# Minibinder variants against the Gleimia hominis YbjN domain-containing protein

Target sequence: MSDLTVTFDRVKAAAQRLKWDFDVAEGEETLIAGFEDAFVTVPFQPEVLTCVTFDPNTAVPMDQFDAVAAWANQWNTTCLYGNAYAKVNEHAGNVALVTSAGVPIHEGATDAQLDSWLLTIVGACVHACAEFRAHRQAE

Starting binder: MINLSNILKYLREKYPDPEERAEIFVEFVEFLLELMGGDDESVVISYEDSNGNQVVKRVKLSDLREFLKKLGKQ

Folding the sequences together gives this model.
């Protein structure tokens, strides 16, 4: 009988098994990493493990908010997992695409499941960022 | 406490121009703090400086942007 409860220590161990270079915001139980030009955060909560990313290289002036939001909306109608949205960065005075994906964990996970889920939620978010970047370059 | 050692190493390799790196680093940390939603007046930051020394510092949020700009340029 193994305890399958997902803890932040087990999430850190999963990232280590995946050989990720990451930082930790320990008091907030969040992993922090850079992947393929996107900044990835993985906040842990007992009920849900979430990935939230953004790509500062795709930030645009404020007057392009509607264009970013439109891209995100179309992306959301076709993606199987996760979502994208336009976010205003008030301090920088620009707009960025943010992507997120989550997996419920309150029923527990094996190490193999946790490795797969972590890779999946990060992969979904990074993929969406990459597609937006490609869209921006074609314009 | 937020450890930024690896993200700083990543940024130094990815963005060799110090001015560009600093702006991107500030944007990232500000995004991170908004995501976390804290209401503290300061944050504790841990990082490895350019000499390889581990540094832990409490920074007032009012000083944070300037502190992050300097750190990101290193």
């Amino acid at each position: 009988m193994s305890d399958l409860t997902v803890t932040f220590d087990r999430v850190k161990a999963a990232a280590q098994r995946l050989k990720w270079d990451f930082d930790v915001a320990e008091g907030e139980e969040t992993l922090i990493a850079g992947f393929e030009d996107a900044f990835v955060t993985v906040p842990f909560q007992p009920e849900v493990l979430t990935c939230v990313t953004f790509d500062p290289n795709t930030a645009v002036p404020m007057d392009q908010f509607d264009a970013v939001a439109a891209w995100a909306n179309q992306w959301n109608t076709t993606c199987l997992y996760g979502n994208a949205y336009a976010k205003v960065n008030e301090h920088a005075g620009n707009v960025a695409l943010v992507t997120s994906a989550g997996v419920p964990i309150h029923e527990g996970a094996t190490d193999a499941q946790l490795d797969s889920w972590l890779l999946t939620i990060v992969g979904a978010c990074v993929h969406a960022c990459a597609e937006f970047r490609a869209h921006r370059q074609a314009e | 406490m937020i450890n930024l050692s690896n993200i700083l190493k990543y940024l130094r390799e990815k963005y060799p121009d110090p001015e560009e790196r600093a702006e991107i680093f500030v944007e990232f940390v500000e995004f991170l703090l908004e995501l976390m939603g804290g209401d503290d007046e300061s944050v504790v930051i841990s990082y490895e400086d350019s000499n390889g020394n581990q540094v832990v510092k409490r920074v007032k949020l009012s000083d944070l942007r300037e502190f992050l700009k300097k750190l990101g340029k290193q």

All structures and all effects on binding described here were computed, not measured.

## K14G

Binder K14, in helix 1, lay against target D37 and formed a salt bridge with it. Here K14G was predicted to keep binding about steady, and it was not adopted. Glycine made no lasting target contact. The bridge may have been dispensable, or new helix 2 contacts with target T41, T53 and F54 may have offset its loss.

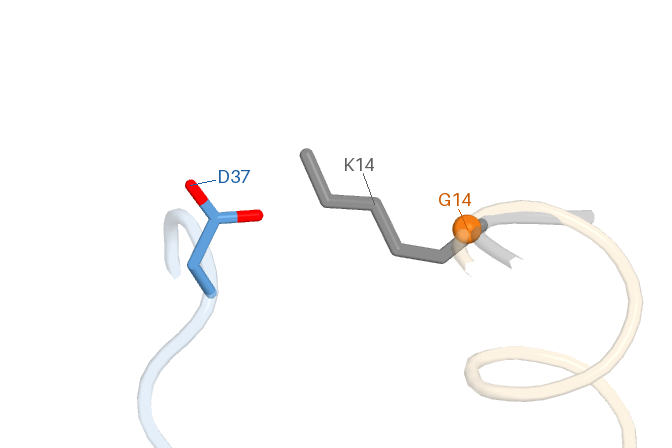
K14G beside target D37, with the old side chain in gray, the new one in orange and target residues in blue. Dashes in these pictures mark polar contacts in a single prediction; only those that persist from model to model count as bonds in the text.

## N3S

Binder N3, in the N-terminal loop, touched target D23 and shared a backbone hydrogen bond with target V24. N3S was predicted to be an improvement and became the running best. Serine kept both interactions and added a hydrogen bond to D23, probably because its short hydroxyl side chain was well placed to meet the carboxylate.

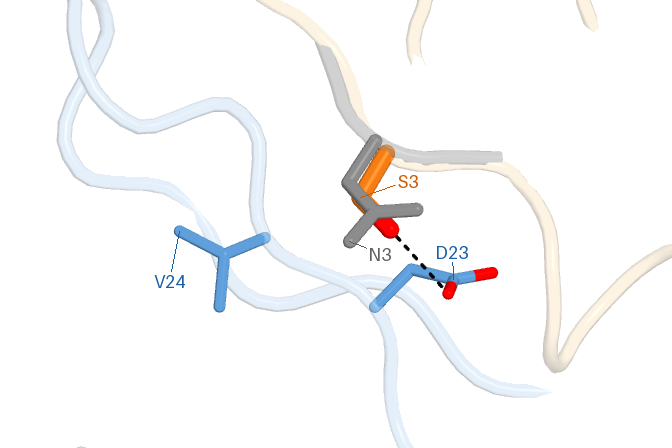
N3S with target D23 and V24.

## N6H

Binder N6, in helix 1, rested on target D21, F22 and D23, hydrogen bonding to the F22 backbone and to D23. The N6H mutant was expected to bind more avidly than the running best and replaced it. Histidine touched the same residues but kept only its backbone hydrogen bond to D23. Packing may have mattered more than the lost bonds: binder I7, F28 and F31 gained contacts with target I32, T41 and T53, respectively.

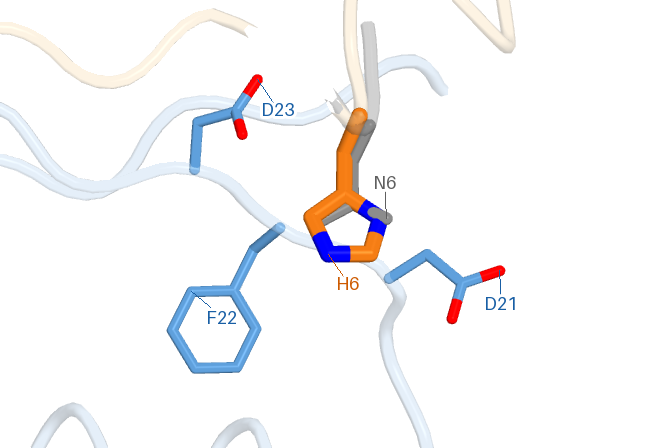
N6H with target D21, F22 and D23.

## L4H, K14L and F28E

Binder L4 only grazed target D23, while K14 bonded to target D37 and the E36 backbone. Binder F28, in helix 2, sat among target I32, F39, T41 and F54. The variant was predicted to reduce affinity sharply and was dropped. The binder could no longer be placed reliably on the target. A carboxylate in the hydrophobic site of F28 was the likeliest cause, though that mutation was not tested alone.

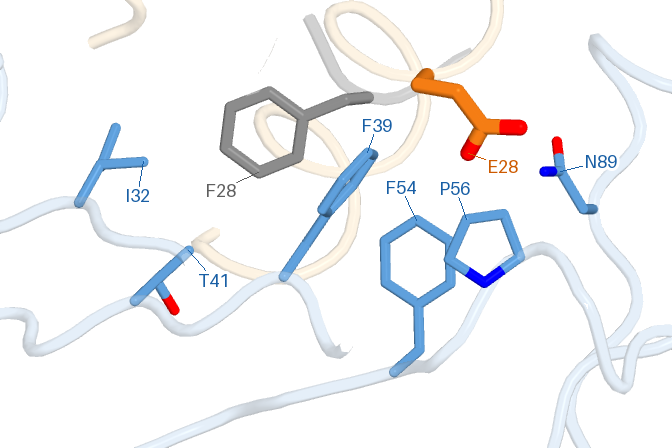
F28E with target I32, F39, T41 and F54 among the surrounding residues.

## S5I, I7T, Y10F and I24V

In binder helix 1, the S5 and I7 backbones bonded to target D23, and I7 touched target I32 and A33. Binder Y10 lay on target G34 and F39 and bonded to the E36 backbone, while binder I24 met target F39 and P56. In simulations, this variant was predicted to bind more favorably than the running best, and all four mutations were carried forward.

I5 kept its backbone bond. T7 added a hydrogen bond to D23 and now touched F39, F10 spread along the target from G34 through F39, and V24 kept P56. The extra bond and the broader aromatic packing were both plausible contributors, but their effects could not be separated.

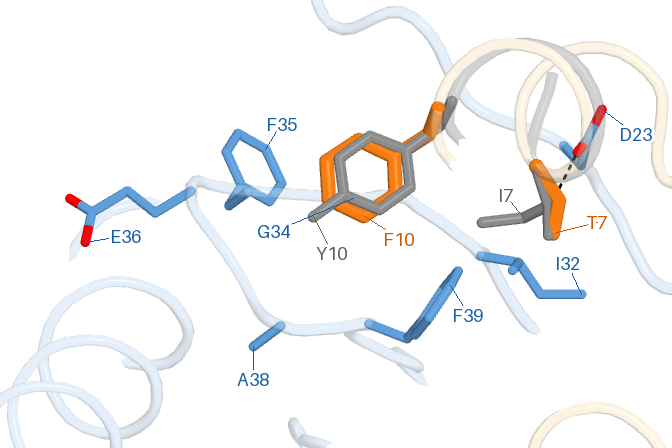
Y10F and I7T with target residues including D23, G34, F35 and F39.

## K73R

Binder K73, in helix 3, had no persistent contact with the target. With K73R, the complex was predicted to be about as stable as before, and the running best stood. Arginine did not engage the target either, as might be expected of a conservative swap away from the interface.

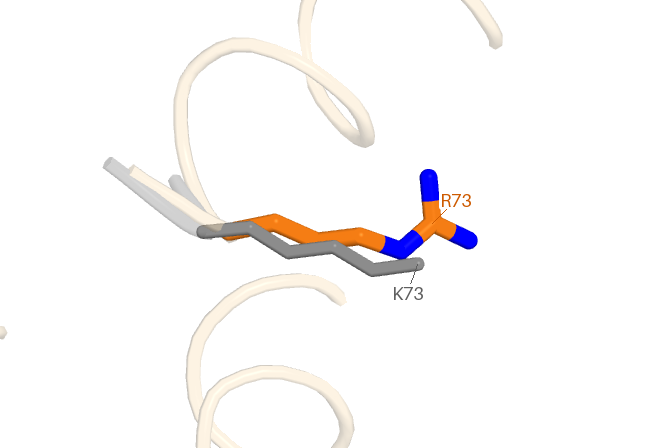
K73R, with no target residue near enough to draw.

## M1R, L4Y, F31M and L35Y

Binder M1 shared a backbone hydrogen bond with target E26, and L4 brushed target D23. In helix 2, binder F31 covered target T53 and F54, and L35 covered target T41 and V52. Here the mutations lowered predicted binding greatly and were discarded.

R1 and Y4 behaved like their predecessors, M31 kept only F54, and Y35 touched V52 and F54. Binder F28 and L32 lost target T41 and I32, respectively, suggesting that helix 2 sat less snugly on the target's strands.

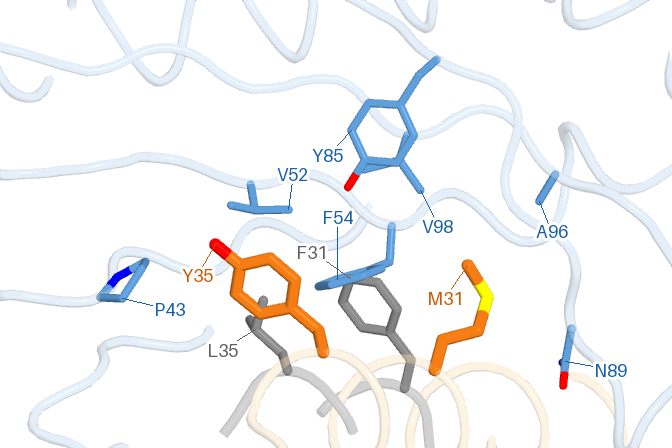
F31M and L35Y with target residues including V52, F54 and Y85.

## I2V, E27Q, E34M and L35Q

Binder I2 touched target A25. In helix 2, E27 touched target F54 and A92, E34 formed a salt bridge with target K87, and L35 rested on target T41 and V52. The set was predicted to be a setback and was not kept. V2 and Q27 preserved their contacts, but M34 could only lean against K87, and Q35 hardly reached V52. The lost charge pair and thinner packing could both have contributed.

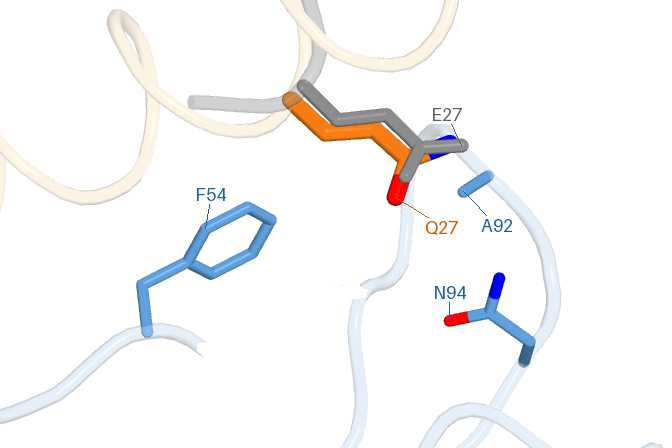
E27Q with target F54, A92 and N94.

## M1E

Binder M1 held target E26 through a hydrogen bond between backbones. The M1E mutant was expected to bind much as the running best did and was not adopted. The bond survived, presumably because it did not depend on the side chain.

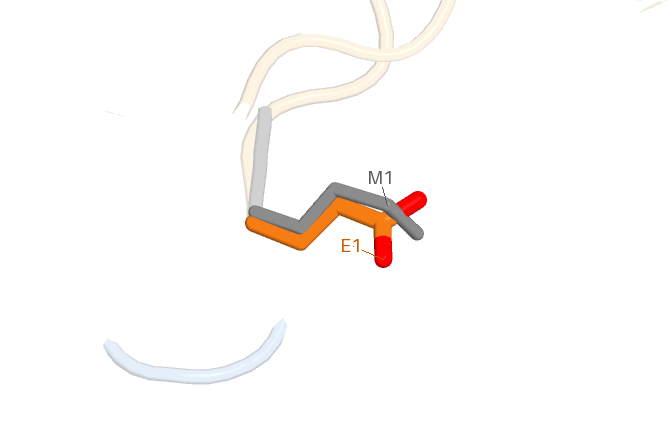
M1E, with no target residue within drawing range.

## V24R

Binder V24, in helix 2, touched target P56. V24R was predicted to be an affinity-reducing change and was set aside. Arginine still reached P56, but binder E27 lost target A92, F31 traded target T53 for K87, and K14 lost its bond to the target E36 backbone. A long, charged side chain may have fitted this nonpolar spot poorly and nudged its neighbors.

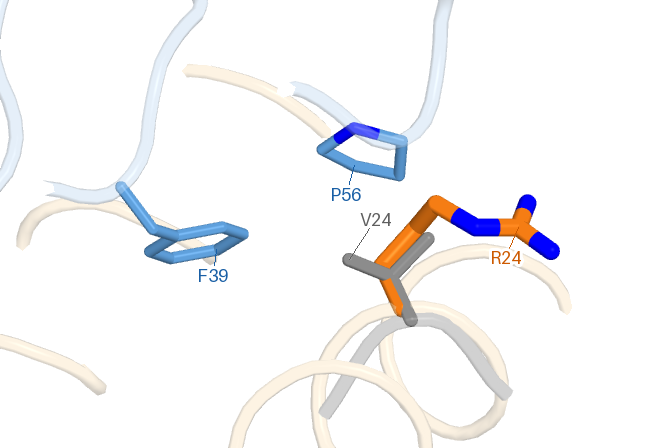
V24R with target F39 and P56.

## L35R

Binder L35 lay on the target's strands at T41 and V52. In simulations, the L35R variant was computed to bind about as favorably as the running best, which was retained. Arginine kept V52 and gave up T41. Its aliphatic stem perhaps stood in for leucine while the charge stayed exposed to water.

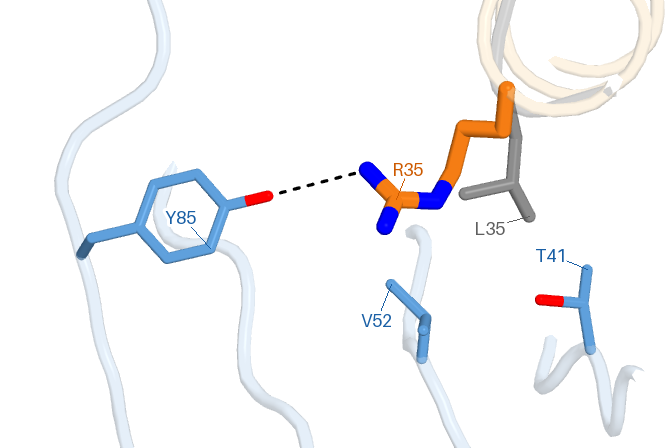
L35R with target T41, V52 and Y85.

## F28W, F31A and E34K

Binder F28 nestled among target I32, F39, T41 and F54, F31 covered target T53 and F54, and E34 paired with target K87. With these mutations, the complex was predicted to be far less stable, and none was kept.

W28 touched A38, F39 and P56, leaving I32, T41 and F54. A31 retained only F54, and K34 made no stable contact. The variant probably suffered from disrupted aromatic packing, and perhaps from like charges meeting at K87.

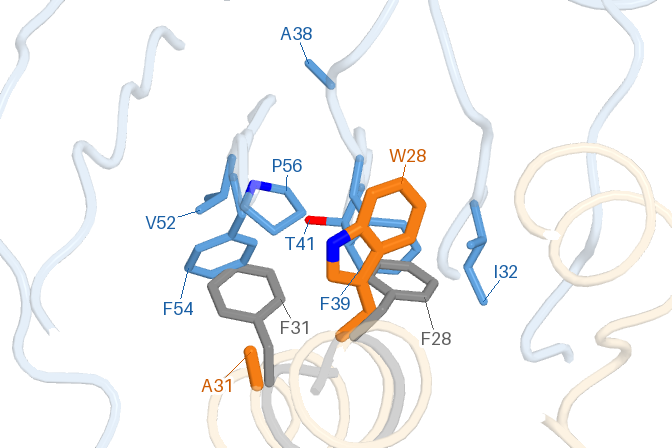
F28W and F31A with target residues including I32, F39, F54 and P56.

## M36L, G38I and K60P

Binder M36, at the end of helix 2, touched target A25, E28 and T30. Binder G38, in the following loop, and K60, in strand 2, made no lasting target contact. Here the mutations raised predicted binding, and the variant became the running best.

L36 kept E28 and T30, I38 added packing against E28, and binder F31 regained target K87. P60 stayed off the target. Isoleucine may have helped by extending the interface, although no variant isolated it.

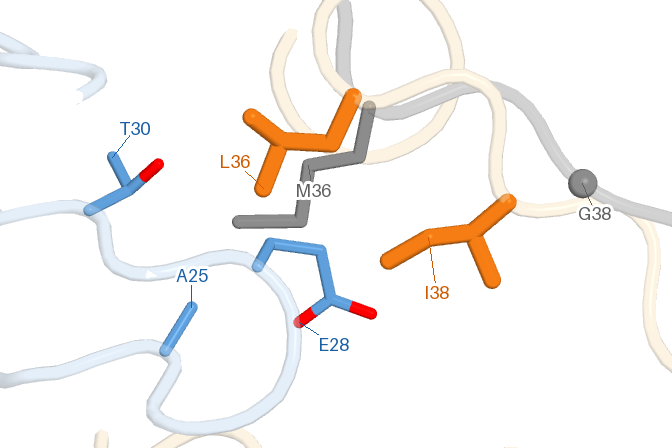
M36L and G38I with target A25, E28 and T30.

## F10L, L11A and L35A

Binder F10 lay along the target from G34 through F39, L11 touched target F39, and L35 met target T41 and V52. The combination was predicted to be a major setback and was dropped. L10 reached only G34 and F39, and neither alanine held onto the target. Shrinking these side chains together probably removed too much buried nonpolar surface.

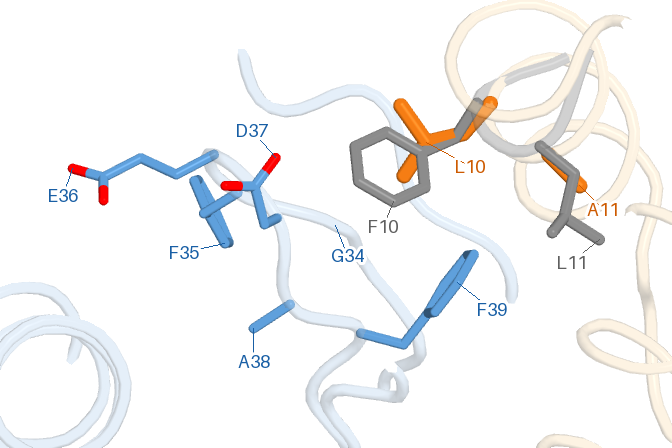
F10L and L11A with the target segment from G34 to F39.

## L4E, K14E and L35F

Binder L4 skimmed target D23, K14 bonded to target D37 and the E36 backbone, and L35 rested on target T41 and V52. The mutant was expected to bind far less avidly than the running best and was discarded. No dependable binding arrangement emerged, so there were no contacts to compare. The glutamates may have been repelled by D23 and D37, or phenylalanine may have crowded its site.

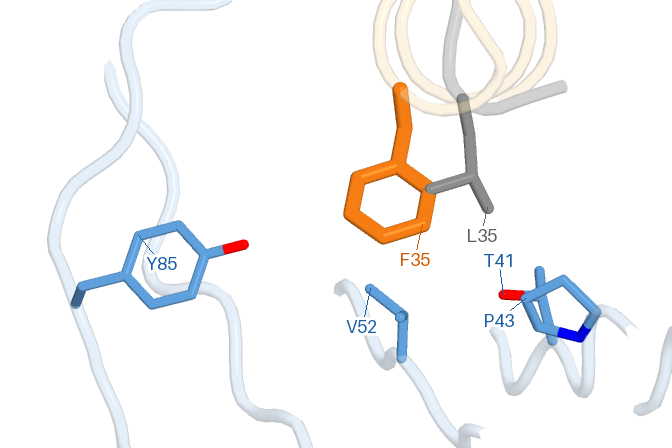
L35F with target T41, P43, V52 and Y85.

## E30K

Binder E30, in helix 2, was only loosely in touch with target H91. E30K was predicted to reduce affinity and was not adopted. Lysine packed against target H91 and A92, and helix 2 gained other contacts nearby. However, binder E27 lost target A92, F10 lost target A38, and K14 lost its bond to the target E36 backbone. These mixed changes did not clearly explain the result.

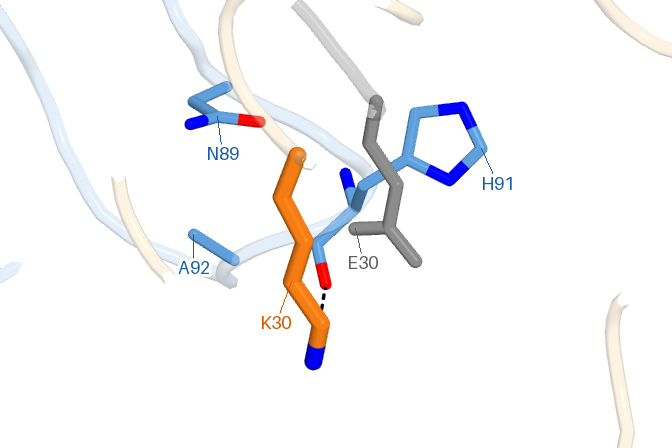
E30K with target N89, H91 and A92.

## L32G

Binder L32, in helix 2, packed against target I32. In simulations, the L32G variant was predicted to bind far less favorably than the running best and was rejected. Glycine lost I32 and only grazed target F54, while binder T7 lost target F39 and F10 lost target F35 and A38. Removing the side chain probably left a cavity and weakened the helix, with effects reaching helix 1.

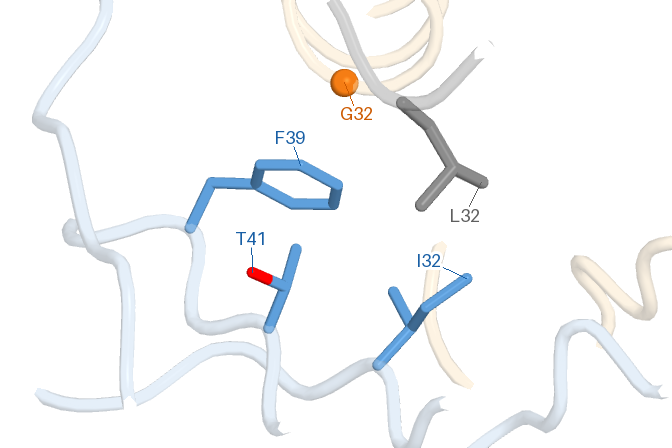
L32G with target I32, F39 and T41.

## Final design

The best design carried N3S, S5I, N6H, I7T, Y10F, I24V, M36L, G38I and K60P. It was predicted to bind far better than the starting binder, with a confidently modelled interface.

Final binder: MISLIHTLKFLREKYPDPEERAEVFVEFVEFLLELLGIDDESVVISYEDSNGNQVVKRVPLSDLREFLKKLGKQ

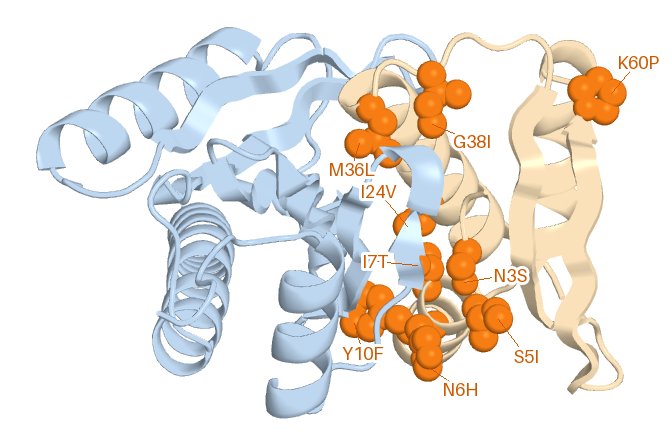
The final complex, with the target in pale blue, the binder in pale orange and side chains that differ from the start as orange spheres.

## What the predictions favored

The predictions favored nonpolar side chains from binder helix 2 over target I32, F39, T41, V52 and F54. Leucine at binder position 32 had the most direct support, from a single mutation. Phenylalanines at 28 and 31 also appeared important, though they were only replaced in combinations. Binder position 24 favored a compact nonpolar residue over arginine, whereas 35 tolerated either leucine or arginine.

Around target D23, the predictions favored serine at binder position 3 and histidine at 6. Threonine at 7, phenylalanine at 10 along the target's G34–F39 segment, and L36 and I38 against target E28 all came from favorable combinations. Binder L11 on target F39 and the salt bridge from binder E34 to target K87 looked worth keeping, on evidence from combinations only. Binder positions 1 and 73 tolerated the swaps tried, and 14 tolerated glycine.

The predictions argued against glycine at binder position 32, arginine at 24 and lysine at 30. Less directly, they disfavored shrinking the nonpolar side chains at 10, 11 and 31, placing a charge or a larger ring at 28, and adding acidic residues near target D23 and D37.